# Mutations of a minibinder against a phosphoribosyltransferase domain-containing protein

The target was a phosphoribosyltransferase domain-containing protein from an Acidobacteriota bacterium.

Target sequence: MQEPPEKIYVDAQTLLVNSVKLARMVWANRFFPTVLVSVWRGGTVPGIAVDEFFQRHGQCLHHTVIKAQSYDGMERGKIGVELEGLEDIAADVEPGDRLLIIDDVFDTGHTMAAIMNEITSITGAGAPECRSAVVYYKPANNETEIEPSYYVVADDRWIVFPHEIIGLANEDLQCNRAELYAAALKD

Starting binder: NEEDESEDELLEDAEILAIQIADRARRTGETDPEAAVDAFIAQFGDELSPEFRQMILQAFIELQ

All structures and effects on binding came from comparing computed predictions, and none was measured.

## D13Y and Q20W

Together, D13Y and Q20W were predicted to be highly unfavorable for binding. In the binder's first helix, D13 had formed salt bridges with target R24 and R30, while Q20 had hydrogen-bonded to the backbone of target S149 and Y151. The variant could not be placed reliably on the target, perhaps because bulky rings could not reproduce this polar pairing. The starting design remained the template, the best design so far.

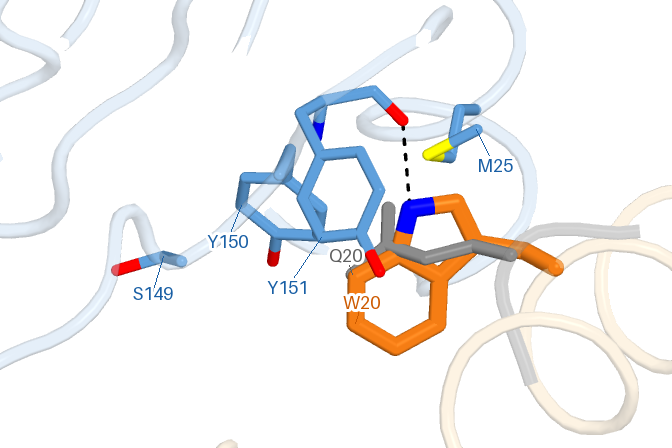
Q20W beside target M25, S149, Y150 and Y151, with the old side chain gray, the new one orange and target residues blue. Dashes in these pictures mark polar contacts in a single prediction; some don't hold up in repeat predictions, and the text doesn't count them.

## F52Y

Relative to the template, F52Y was predicted to bind better. In the third helix, F52 had only grazed target A28 and R30. Tyrosine rested against R30 and hydrogen-bonded to the backbone of A28, so its hydroxyl plausibly anchored a loosely placed ring, although contacts along the first helix also shifted. This variant became the template.

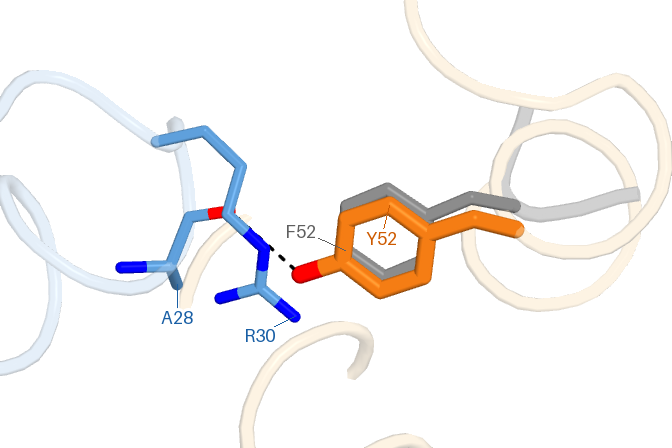
F52Y with target A28 and R30.

## E5F and E12I

Introducing E5F and E12I gave tighter predicted binding. Loop residue E5 exchanged its salt bridge with target R30 for an aromatic ring lying against target W27 and R30. In the first helix, E12 gave up a salt bridge with target R24, which isoleucine only brushed. The new ring contact may have outweighed the lost charge pairs, but neither mutation was tested alone. Both were carried forward.

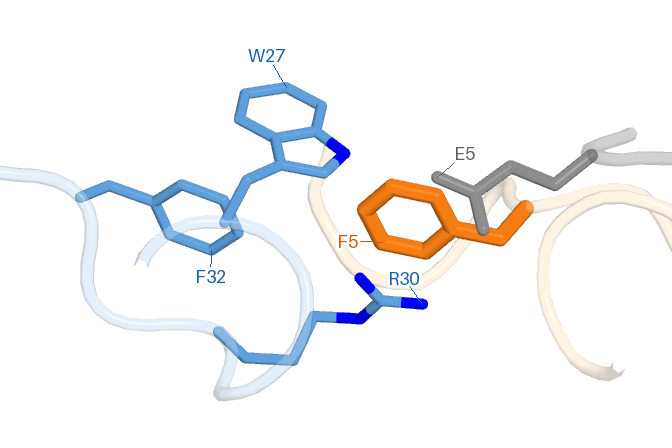
E5F near target W27, R30 and F32.

## L17A

Given L17A, the model expected greatly diminished binding. L17, in the first helix, had nestled against target A28 and N29, and with alanine no dependable binding mode emerged. Shortening the side chain probably removed central nonpolar packing, and leucine was retained.

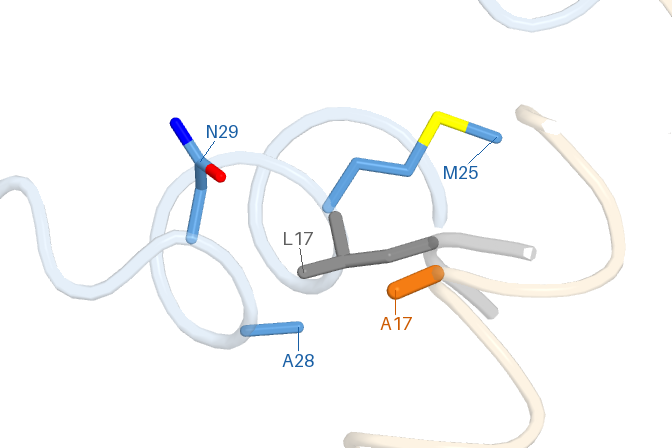
L17A with target M25, A28 and N29.

## I12V

Bearing I12V, the binder was predicted to hold the target with about unchanged strength. Both side chains made only glancing contact with target R24, suggesting that the extra carbon of isoleucine contributed little. The template kept I12.

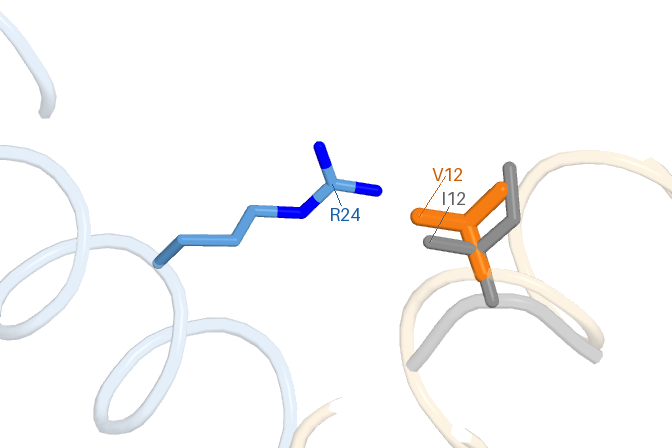
I12V beside target R24.

## L17I

For this binder, L17I was predicted to hinder binding. Isoleucine still met target A28 and N29, but binder Q20 lost its contact with target M25 and its hydrogen bond to the backbone of target Y151. Branching closer to the main chain may have altered how the helix was seated. Leucine stayed.

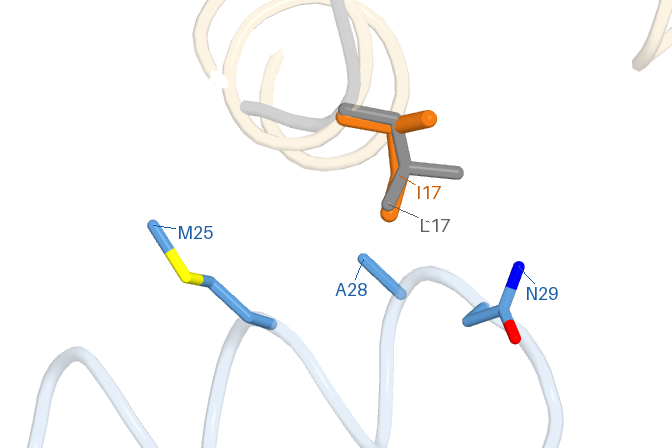
L17I among target M25, A28 and N29.

## Q20E, F40W and F44Y

The combination of Q20E, F40W and F44Y was computed to be very unfavorable for binding. Binder Q20 had hydrogen-bonded to the backbone of target Y151. In the second helix, F40 had skimmed target N29, and F44 had leaned on target R131 and S149. The variant yielded no trustworthy arrangement with the target. Glutamate lacks the hydrogen-bond donor of glutamine, and the larger rings may have crowded the surface, but these causes could not be separated. None of the mutations was kept.

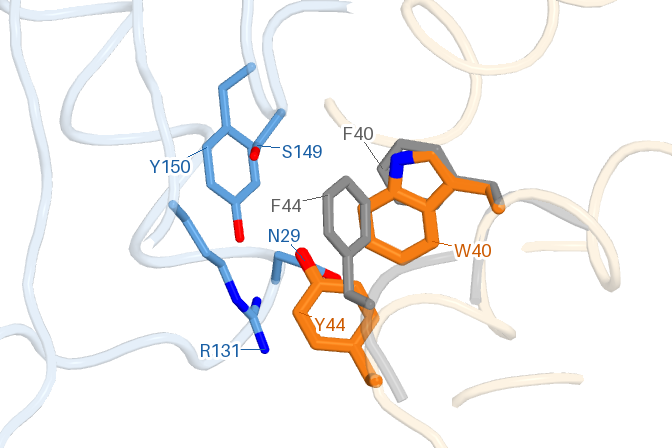
F44Y and F40W, with the variant superimposed on the earlier design's pose, near target N29, R131, S149 and Y150.

## L48P

Compared with the template, L48P bound better in the prediction. Loop residue L48 had touched target R30, whereas proline made no lasting contact. Elsewhere, binder L17 regained target M25, binder F40 settled against target N29, and binder Q20 hydrogen-bonded to the backbone of target S149, a bond that binder R24 lost. Proline may have acted indirectly by restricting the loop. It joined the template.

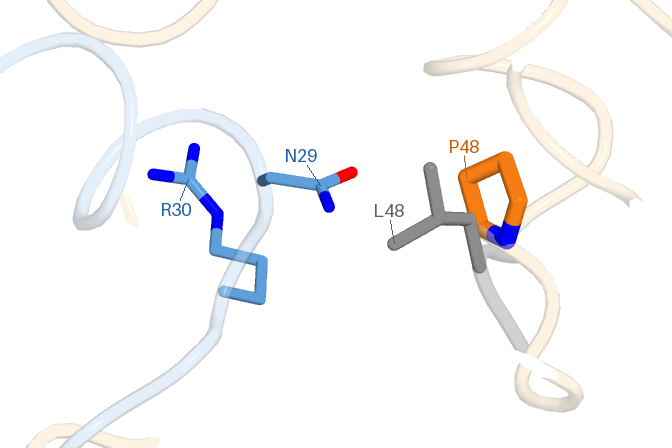
L48P near target N29 and R30.

## F44L

With F44L, predicted binding loosened. The binder's phenyl ring had spanned target N29, R131, S149 and Y150. Leucine kept S149 and Y150 and made a main-chain hydrogen bond to R131, but no longer reached N29. Binder L17 and F40 also lost contacts, while binder R24 gained some. The broader ring apparently covered this patch better, and F44 was retained.

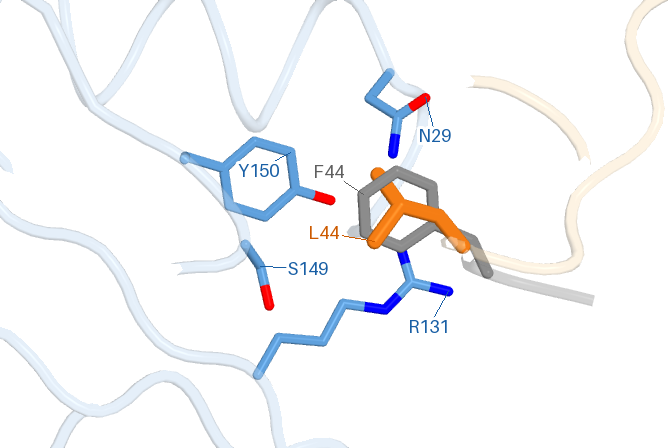
F44L with target N29, R131, S149 and Y150.

## D23E, R24K and F60V

Given D23E, R24K and F60V, the model anticipated improved binding. In the first helix, the longer E23 preserved the hydrogen bond to target Y151 and additionally reached target A154, while binder K24 maintained the salt bridge with target E147. Position 60, in the third helix, had no persistent target contact before or after. The added reach was a plausible explanation, though no mutation was isolated. All three entered the template.

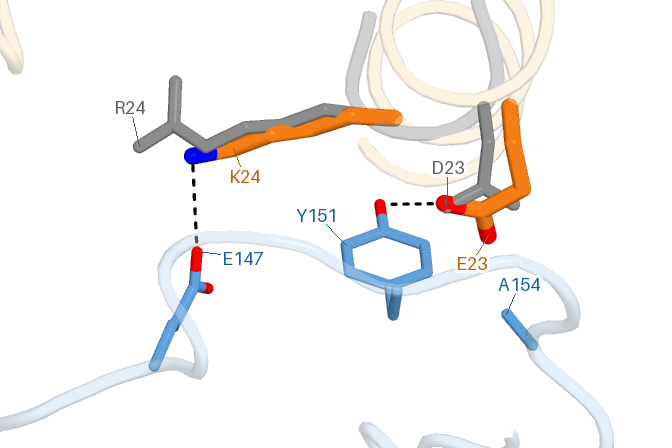
D23E and R24K with target E147, Y151 and A154.

## F5M and R27K

Carrying F5M and R27K, the binder was expected to engage the target much less strongly. Methionine kept target R30 but lost target W27. In the first helix, binder R27 had lain against target P139 and hydrogen-bonded to target Y151. Lysine instead paired with target E147, while binder K24 lost that salt bridge and binder L17 and E23 lost contacts. The lysines may have competed for one carboxylate, but the missing ring could also have mattered. The template was unchanged.

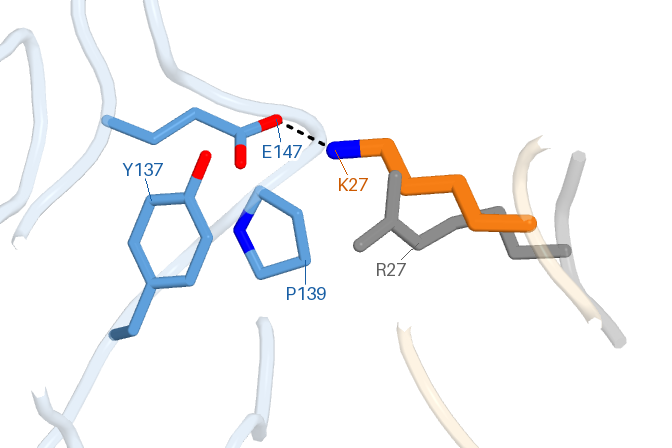
R27K near target Y137, P139 and E147, with the old binder superimposed on the new pose.

## F5W and Y52I

In the model, F5W with Y52I hindered binding. Tryptophan met target W27 but no longer R30. Isoleucine at binder position 52 made no stable contact, forfeiting both R30 and the hydrogen bond to the target's A28 backbone. A new main-chain hydrogen bond between binder E9 and target R24 apparently did not compensate. Neither mutation was adopted.

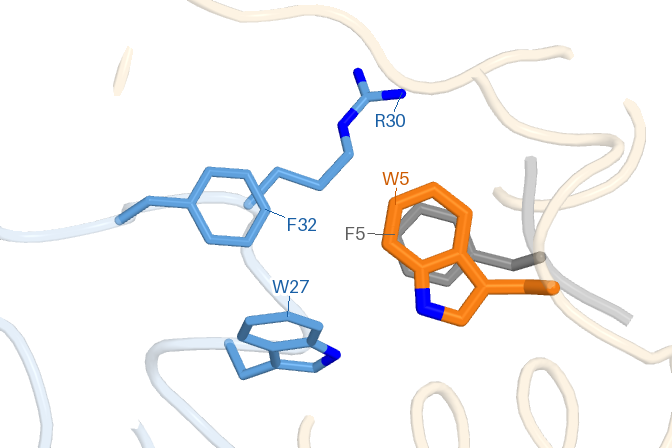
F5W beside target W27, R30 and F32.

## F5L and Q20A

F5L together with Q20A was predicted to be severely unfavorable for binding. Leucine lost target W27 and scarcely reached R30. Alanine kept target M25 but lost Y150 and the backbone hydrogen bonds to S149 and Y151. Binder I12, L17 and E23 also shed contacts, suggesting a wider loosening of the first helix. The template kept F5 and Q20.

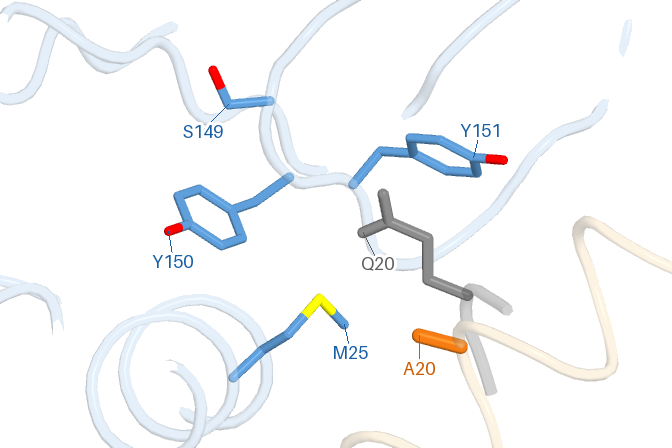
Q20A with target M25, S149, Y150 and Y151.

## D13S and L17N

Against the template, D13S with L17N was computed to bind far worse. Serine replaced the salt bridges to target R24 and R30 with a hydrogen bond to R24. Asparagine hydrogen-bonded to target N29 but gave up leucine's packing against M25, A28 and N29. Binder E2 picked up target R30, while binder F5, F44 and Y52 lost contacts. Small polar groups seemed poor substitutes for charge pairing and nonpolar bulk, and both mutations were discarded.

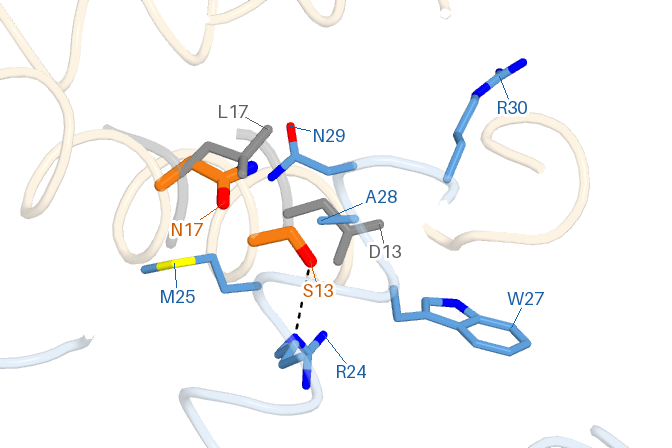
D13S and L17N with target R24, M25, W27, A28, N29 and R30.

## K24V

Introducing K24V led to looser predicted binding. Binder K24 had formed a salt bridge with target E147, whereas the short, uncharged valine merely brushed target Y151. Loss of the charge pair was the likely cause, and lysine was retained.

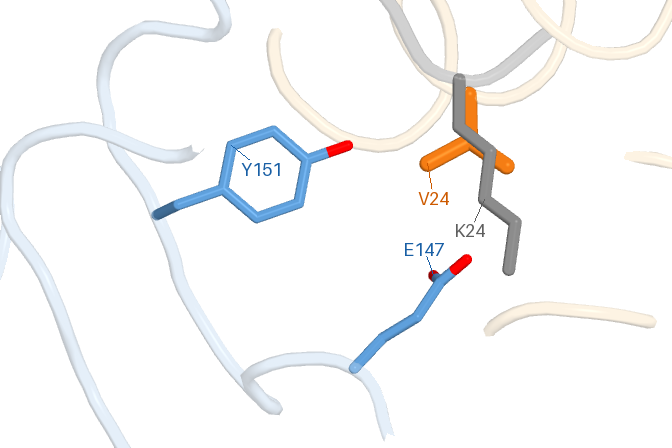
K24V near target E147 and Y151.

## The final design

The best design carried E5F, E12I, D23E, R24K, L48P, F52Y and F60V. It was predicted to bind far better than the starting design, through a confidently modelled interface.

Final binder: NEEDFSEDELLIDAEILAIQIAEKARRTGETDPEAAVDAFIAQFGDEPSPEYRQMILQAVIELQ

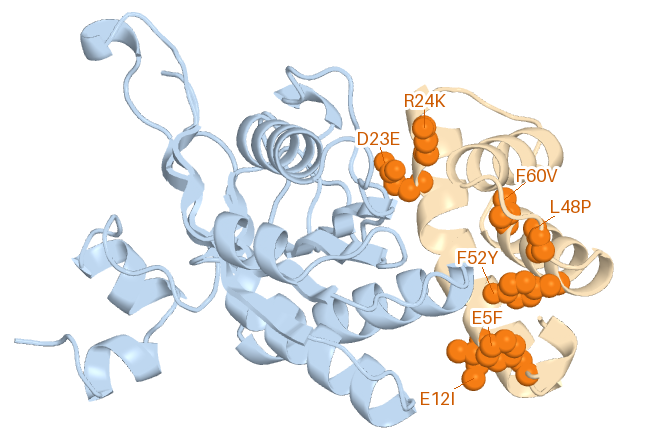
The final complex, with the target pale blue, the binder pale orange and side chains that differ from the start as orange spheres.

## What the target wants from a binder

The predictions favored an interface centered on the binder's first helix. Single mutations supported leucine at 17 against target M25, A28 and N29, and a long basic residue at 24 facing target E147. Beyond that helix, they supported phenylalanine at 44, tyrosine at 52 to reach the target's A28 backbone, and proline in the loop at 48. Position 12 accepted isoleucine or valine.

Less directly, combined mutations pointed to phenylalanine at 5 against target W27 and R30, aspartate at 13 between target R24 and R30, and glutamine at 20 along the backbone of target S149 and Y151. They also pointed to glutamate at 23 and arginine at 27, both hydrogen-bonded to target Y151.

The predictions disfavored shrinking L17 or changing its branching, exchanging F44 for leucine, and replacing K24 with valine. Every variant that replaced D13 or Q20 fared far worse in the model, although always alongside other mutations.